The surface this nanobody covered was a stretch of strand and the neighbouring loops on a DUF3303 domain-containing protein from a Euryarchaeota archaeon. Structures and outcomes here were all computed, so experiments might show different effects on binding.

Target sequence: MSIYIDWARNPIIAKSQDEEKLSEFLIFLNKYGIKKHSIVMPDRETGGFILFLYQKIDEEIIDKWNEVNE

Starting nanobody: DVQLVESGGGLVQAGGSLRLSCAASGFTISNHDMYWGRQAPGKGREWVSGIIAIDGYEAYASSVKGRFTISRDNAKNTLYLQMNNLKPEDTALYYCVKDNFDLDDDDDDSEDLHYWGQGTQVTVSS

A model of the two together, with the target as the first chain:
């Protein structure tokens, strides 16, 4: 629930205050073939965590993530 | 032929400084996300620092923030890690790491998405 994705950016970014949740999201994405991304890093603006995504993500993959996580 | 050659490791006393270098060949360093990772004896690999190709965003693990500085020299195709105020817990094999997102694209998830160098040993005595 705590992951925010800015779809309008290039590259796309994902942010969370919860490092473990963002890491789980990354593992989930890798499972569905989304492999072109940064590592999870500290977000200097929010004090939380950030991840850069360099690959298009199909909406149904996000739908599956949301089903498992709410 | 991608190659990453780390150097600059050594034995240093706590409080000391070292500068690690990673000479890259086979690709242009400024076109890729570049990282420093490390592995202490008997532990898993952890990331230390990164610099993002697109906007030069620099990030550091909380354990090294304020003490380590990542940089690159595009003319020499070389990545650096300046390590200051070293502590015994910084003892590890340090790896230069390149993202591997060129457009060979849709290989299976069994392939490593990152290219790791051989590493350079840093030992910090108390």
């Amino acid at each position: 629930m705590s992951i925010y994705i800015d779809w309008a950016r290039n590259p796309i970014i994902a942010k969370s205050q919860d490092e473990e949740k963002l890491s789980e999201f990354l593992i989930f994405l890798n499972k569905y073939g989304i492999k072109k991304h940064s590592i999870v890093m500290p977000d200097r603006e929010t004090g939380g965590f950030i991840l850069f995504l360099y690959q298009k993500i199909d909406e149904e993959i996000i739908d599956k993530w949301n089903e498992v996580n709410e | 032929d991608v190659q990453l050659v780390e150097s600059g490791g050594g034995l240093v006393q706590a409080g000391g400084s070292l500068r690690l270098s990673c000479a890259a060949s086979g690709f242009t360093i400024s076109n890729h996300d570049m990282y420093w990772g490390r592995q202490a004896p008997g532990k898993g690999r952890e990331w230390v620092s990164g610099i993002i190709a697109i906007d030069g965003y620099e990030a550091y693990a909380s354990s090294v923030k304020g003490r380590f500085t990542i940089s690159r020299d595009n003319a020499k195709n070389t990545l650096y890690l300046q390590m200051n105020n070293l502590k015994p817990e910084d003892t590890a094999l340090y790896y230069c790491v390149k993202d591997n997102f060129d457009l060979d694209d849709d290989d299976d998830d069994s392939e490593d998405l990152h290219y790791w160098g051989q590493g350079t040993q840093v030992t910090v005595s108390s």

Residues are numbered sequentially along each chain, without an antibody scheme, and all mutations were in the binder.

The first variant combined Y57S and F101D. In CDR2, Y57 had rested against the target's M41, I50 and F52 and hydrogen-bonded to the backbone of P42 and R44, while F101 in CDR3 lay against target K36 and Y54. The pair was predicted to weaken binding relative to the start. No reliable pose emerged, plausibly because two aromatic anchors had gone at once.

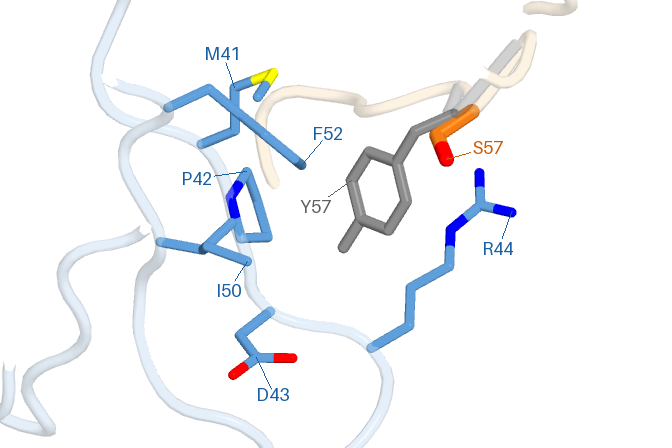
Y57S, overlaid on the earlier pose near target M41, I50 and F52, with the old side chain gray, the new one orange and target residues blue. Dashes in these pictures mark polar contacts in a single prediction; some don't hold up in repeat predictions, and the text doesn't count them.

Y57D changed the same tyrosine, together with D105L at a CDR3 position without steady contact. This variant underperformed the start in silico. Its placement was also uncertain, and a short, charged side chain would seem a poor match for that greasy patch.

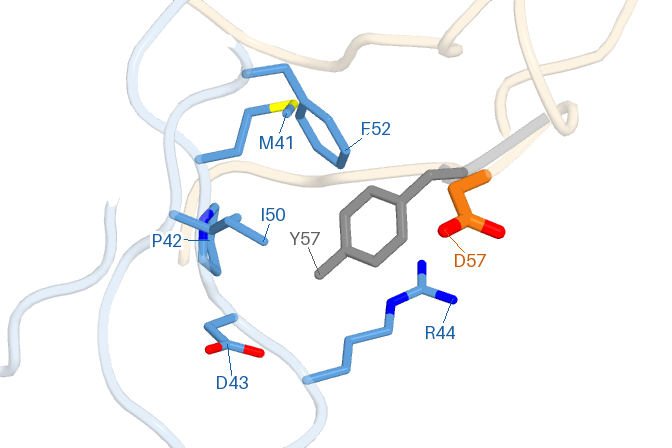
Y57D, overlaid on the earlier pose beside target M41, R44, I50 and F52.

Next came I52F and D107G. The isoleucine had touched target M41 and F52, and the aspartate's backbone had hydrogen-bonded to target K35. These mutations were expected to hurt. The complex could not be modelled with confidence; a rigid ring may have crowded the interface, or glycine may have loosened CDR3.

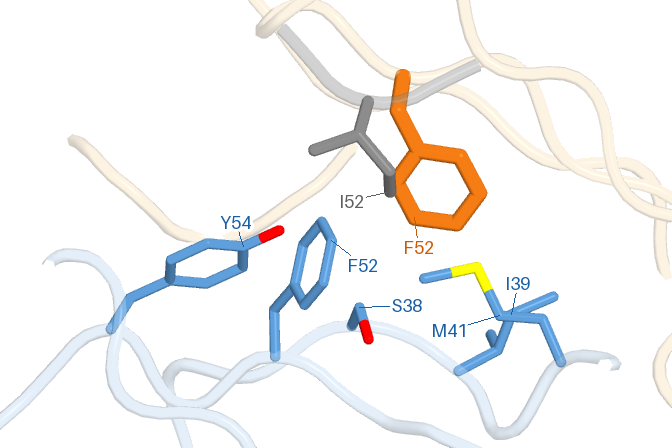
I52F, near target M41, F52 and Y54.

D55V and E58T replaced two CDR2 acids, the first salt-bridged to target R9 and the second bonded through its backbone to target R44. The combination was predicted to strengthen binding and became the best design so far. V55 settled against target P11 and F52, while T58 only grazed R44. The added nonpolar contact probably outweighed the salt bridge, since water competes for charged partners at a protein surface.

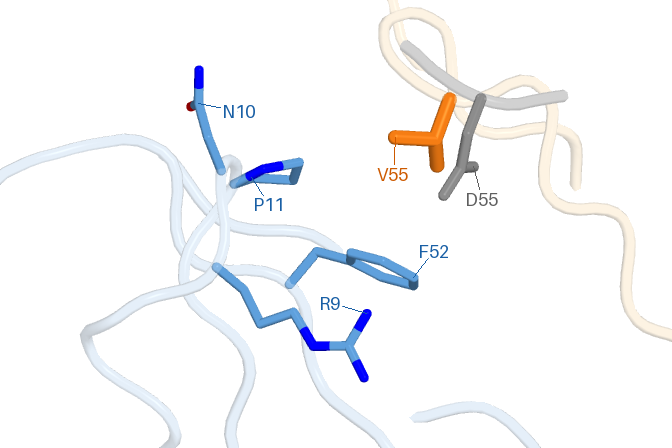
D55V, with target R9, P11 and F52.

Onto that design went I52M, G56D, D105Q and E111D. Of the old residues, only I52 had steady partners, target M41 and F52. The variant outperformed its parent in silico and was carried forward. M52 kept both contacts, perhaps fitting more easily because methionine is flexible, while D56 and D111 made no lasting ones. The backbones of Q105 and D102 now hydrogen-bonded to target K36, and L113 met target K35. A better-seated CDR3 may explain the gain, though no single mutation could be credited.

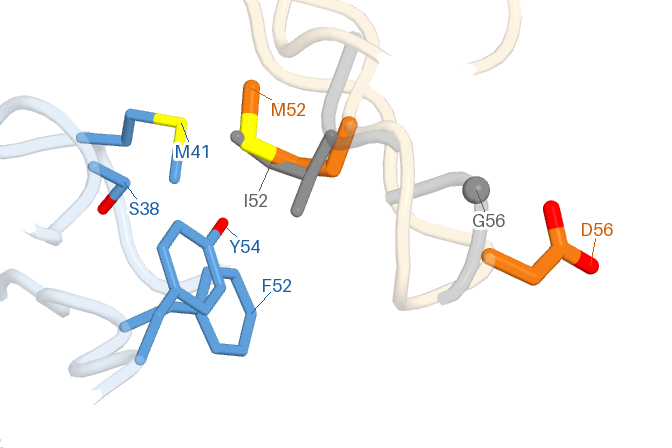
I52M and G56D, in the vicinity of target M41, F52 and Y54.

A59F and D109W followed, at an alanine that touched target M41 and an aspartate with no steady partner. Together they were predicted to strengthen binding greatly, giving a new best design so far. F59 spread across target I39, M41 and P42, while the framework's W47 lost contact with P42. W109 found no stable partner. Wider coverage of the hydrophobic strand was an appealing explanation, but an indirect effect of the CDR3 mutation was also possible.

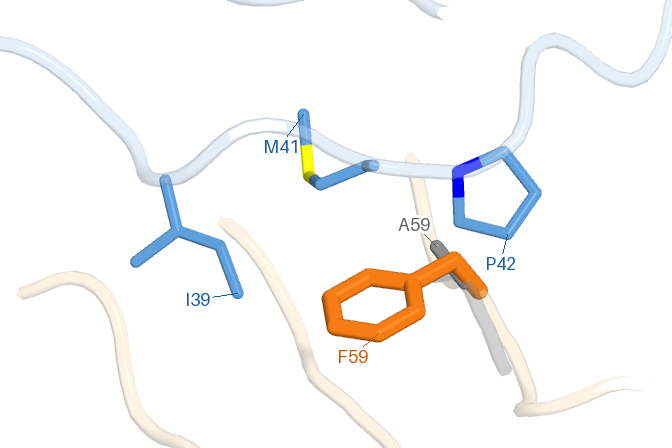
A59F, beside target I39, M41 and P42.

D33E and L103E both concerned the target's Y54, which D33 in CDR1 touched and hydrogen-bonded to, and which L103 by now leaned against. The pair was predicted to be very harmful. E33 kept its bond and also reached target S38, but E103 disengaged. Binder Y35 lost its hydrogen bond to the backbone of target I39, and both backbone bonds to target K36 disappeared. Extra length at 33 or another charge in an acidic CDR3 may have unsettled the loops.

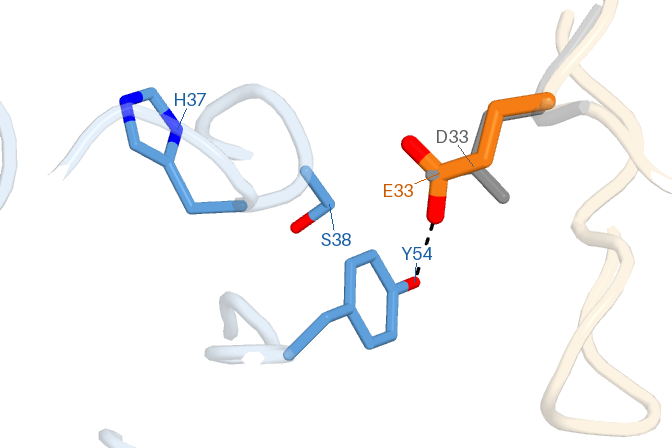
D33E, with target H37, S38 and Y54.

The next variant carried F59P, at the ring covering target I39, M41 and P42, and D108N, at a residue that just brushed target K35. It underperformed the best design so far by a wide margin in silico. P59 retained only M41, and N108 had no steady contact. Besides offering less surface, proline lacks a backbone NH and may have distorted the binder's strand.

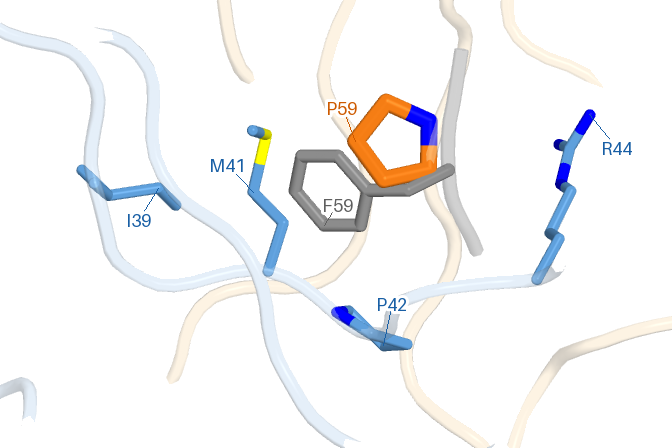
F59P, near target I39, M41 and P42.

Y57F removed the hydroxyl from the tyrosine bonded to the backbone of target P42 and R44, while D102L altered a residue whose backbone held target K36. Binding was predicted to weaken. F57 still lay against target M41, I50 and F52 but lost the hydrogen bonds and its contact with R44, and L102 let go of K36. The ring alone apparently could not do the tyrosine's whole job, although the CDR3 mutation may have shared the blame.

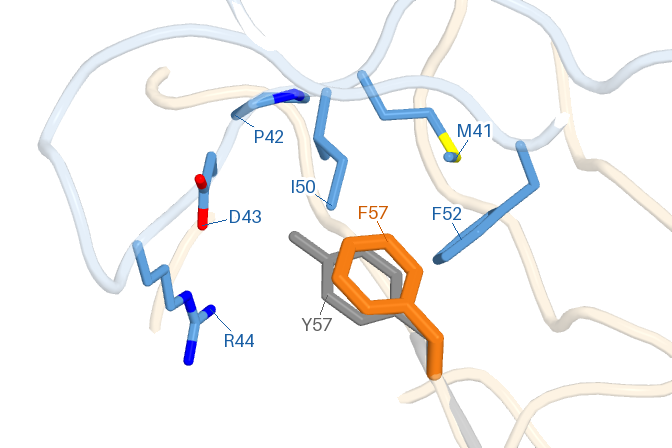
Y57F, among target M41, P42, R44, I50 and F52.

I54V shortened a residue touching target P11 and Y54, and F59A took the ring off target I39, M41 and P42. The computed effect was harmful. V54 kept both partners, A59 reached only M41, and W109 picked up target K35. Two smaller side chains presumably left less nonpolar surface buried.

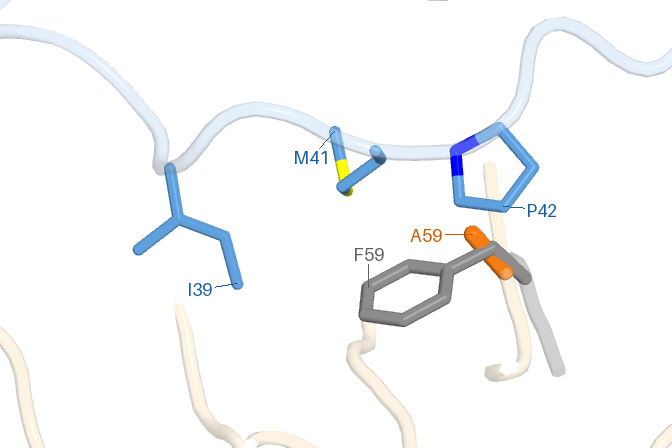
F59A, facing target I39, M41 and P42.

I54V and F59A were then tried with D33N, at the residue bonded to target Y54, and M52L, at the one against target M41 and F52. This set was also expected to hurt. N33, L52 and V54 preserved their partners, while A59 again held only M41. Binder W47 regained target P42, and the backbone of binder A53 bonded to target Y54. With so much conserved, the contacts did not clearly explain the loss.

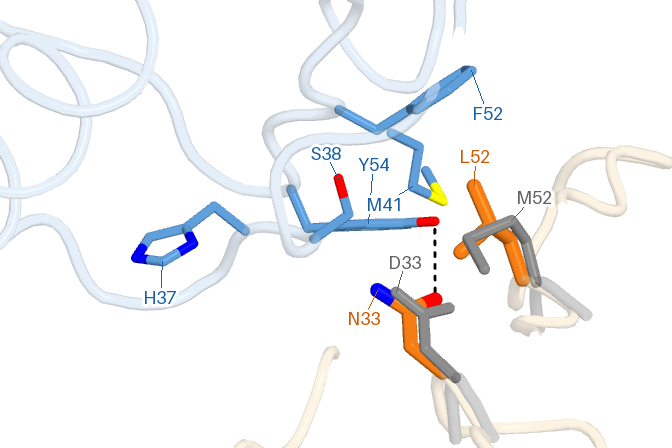
M52L and D33N, with target S38, M41, F52 and Y54.

D33L, Y35T, Y57R and D102S changed residues that hydrogen-bonded, respectively, to target Y54, I39, P42 and R44, and K36. The variant was predicted to weaken binding severely. It gave no dependable pose, probably because anchors in all three CDRs had been disturbed together.

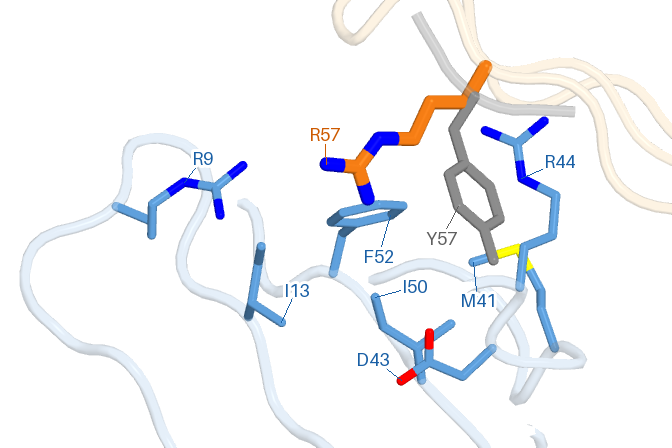
Y57R, overlaid on the earlier pose near target R9, M41, R44, I50 and F52.

D56G reverted a residue that lightly touched target R44, and F101N replaced the ring lying against target K36, H37 and Y54. In silico, this underperformed the best design so far. G56 made no steady contact, and binder I54 slipped off target P11. N101 stayed against K36 and Y54 and hydrogen-bonded to the backbone of H37, but that bond may have been a poor trade for an aromatic face.

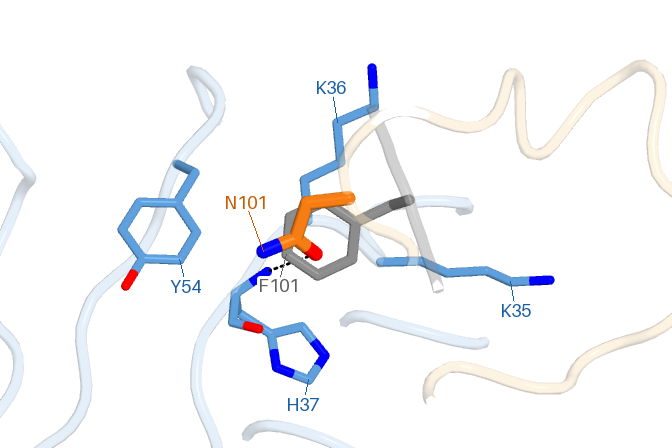
F101N, with target K36, H37 and Y54.

D33T, I54L, F101Y and L103Y changed four residues surrounding the target's Y54; I54 had also touched target P11, and F101 target K36 and H37. They were expected to hurt a great deal. T33 kept only its hydrogen bond, L54 lost P11, Y101 lost H37, and Y103 came away from the target. Binder A53 gained contact and a backbone bond with Y54, yet the losses suggested that this site was sensitive to side-chain shape.

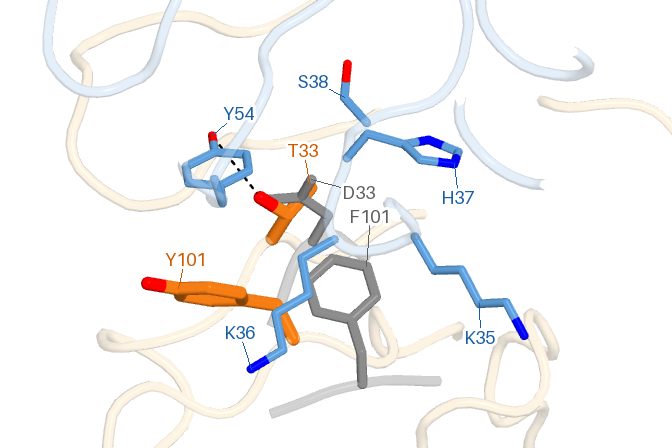
F101Y and D33T, near target K36, H37, S38 and Y54.

Another variant combined F59I, F101R, L103W and D111L. F59 had covered the target's strand, F101 and L103 had flanked target Y54, and D111 formed a salt bridge with target K35 in the best design so far. The predicted harm was large. No convincing pose was found, so the cause was uncertain, though arginine beside target K36 and the loss of the salt bridge would both be electrostatically unfavorable.

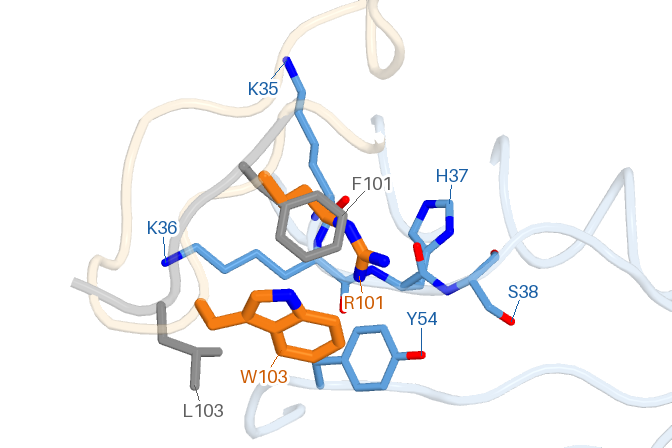
F101R and L103W, overlaid on the earlier pose near target K35, K36 and Y54.

D33N and F59A were also paired on their own, changing the partner of target Y54 and the ring over target I39, M41 and P42. This was predicted to be harmless, leaving binding about the same, and was not adopted. N33 kept its contacts and A59 held only M41, while binder W47 recovered target P42 and the backbone of binder A53 bonded to target Y54. F59 therefore seemed dispensable in this setting, perhaps through such compensation. That cast suspicion on I54V, shared by the two F59A variants that had been predicted to hurt.

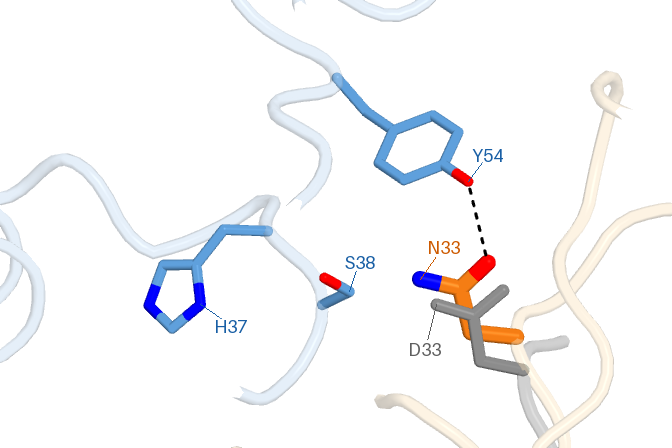
D33N, with target H37, S38 and Y54.

The overall best was the design reached with A59F and D109W, which also carried I52M, D55V, G56D, E58T, D105Q and E111D. It was predicted to bind far more strongly than the start, with a confidently modelled interface.

Final sequence: DVQLVESGGGLVQAGGSLRLSCAASGFTISNHDMYWGRQAPGKGREWVSGIMAIVDYTFYASSVKGRFTISRDNAKNTLYLQMNNLKPEDTALYYCVKDNFDLDQDDDWSDDLHYWGQGTQVTVSS

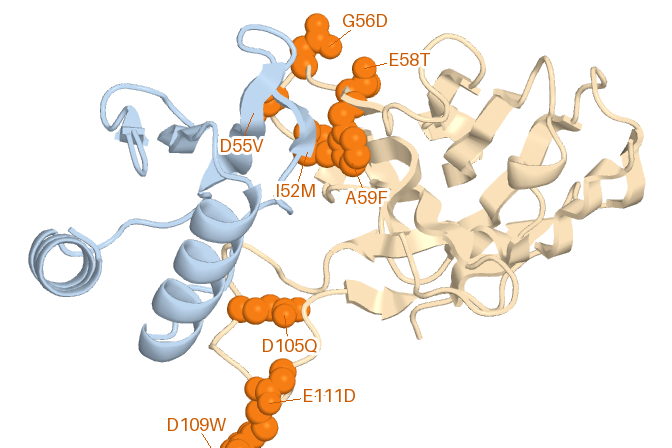
The whole final complex, with the target pale blue, the binder pale orange and side chains that differ from the start as orange spheres.

Although no mutation was tested alone, the predictions favor nonpolar cover for the target's P11, I39, M41, I50 and F52. On the binder, that means methionine at 52, isoleucine at 54, valine at 55 and, above all, tyrosine at 57, which combines a ring with hydrogen bonds to the target backbone. Phenylalanine suits 59, though alanine can be tolerated. Around the target's Y54, they favor a short hydrogen-bonding residue, aspartate or asparagine, at 33, with phenylalanine at 101 and leucine at 103. They also favor keeping the binder's Y35 against target I39, the CDR3 backbone bonded to target K36, and an acid at 111 near target K35. The changes to avoid, on these predictions, are replacing Y57, putting proline at 59, and placing charged or bulkier residues at 101 and 103.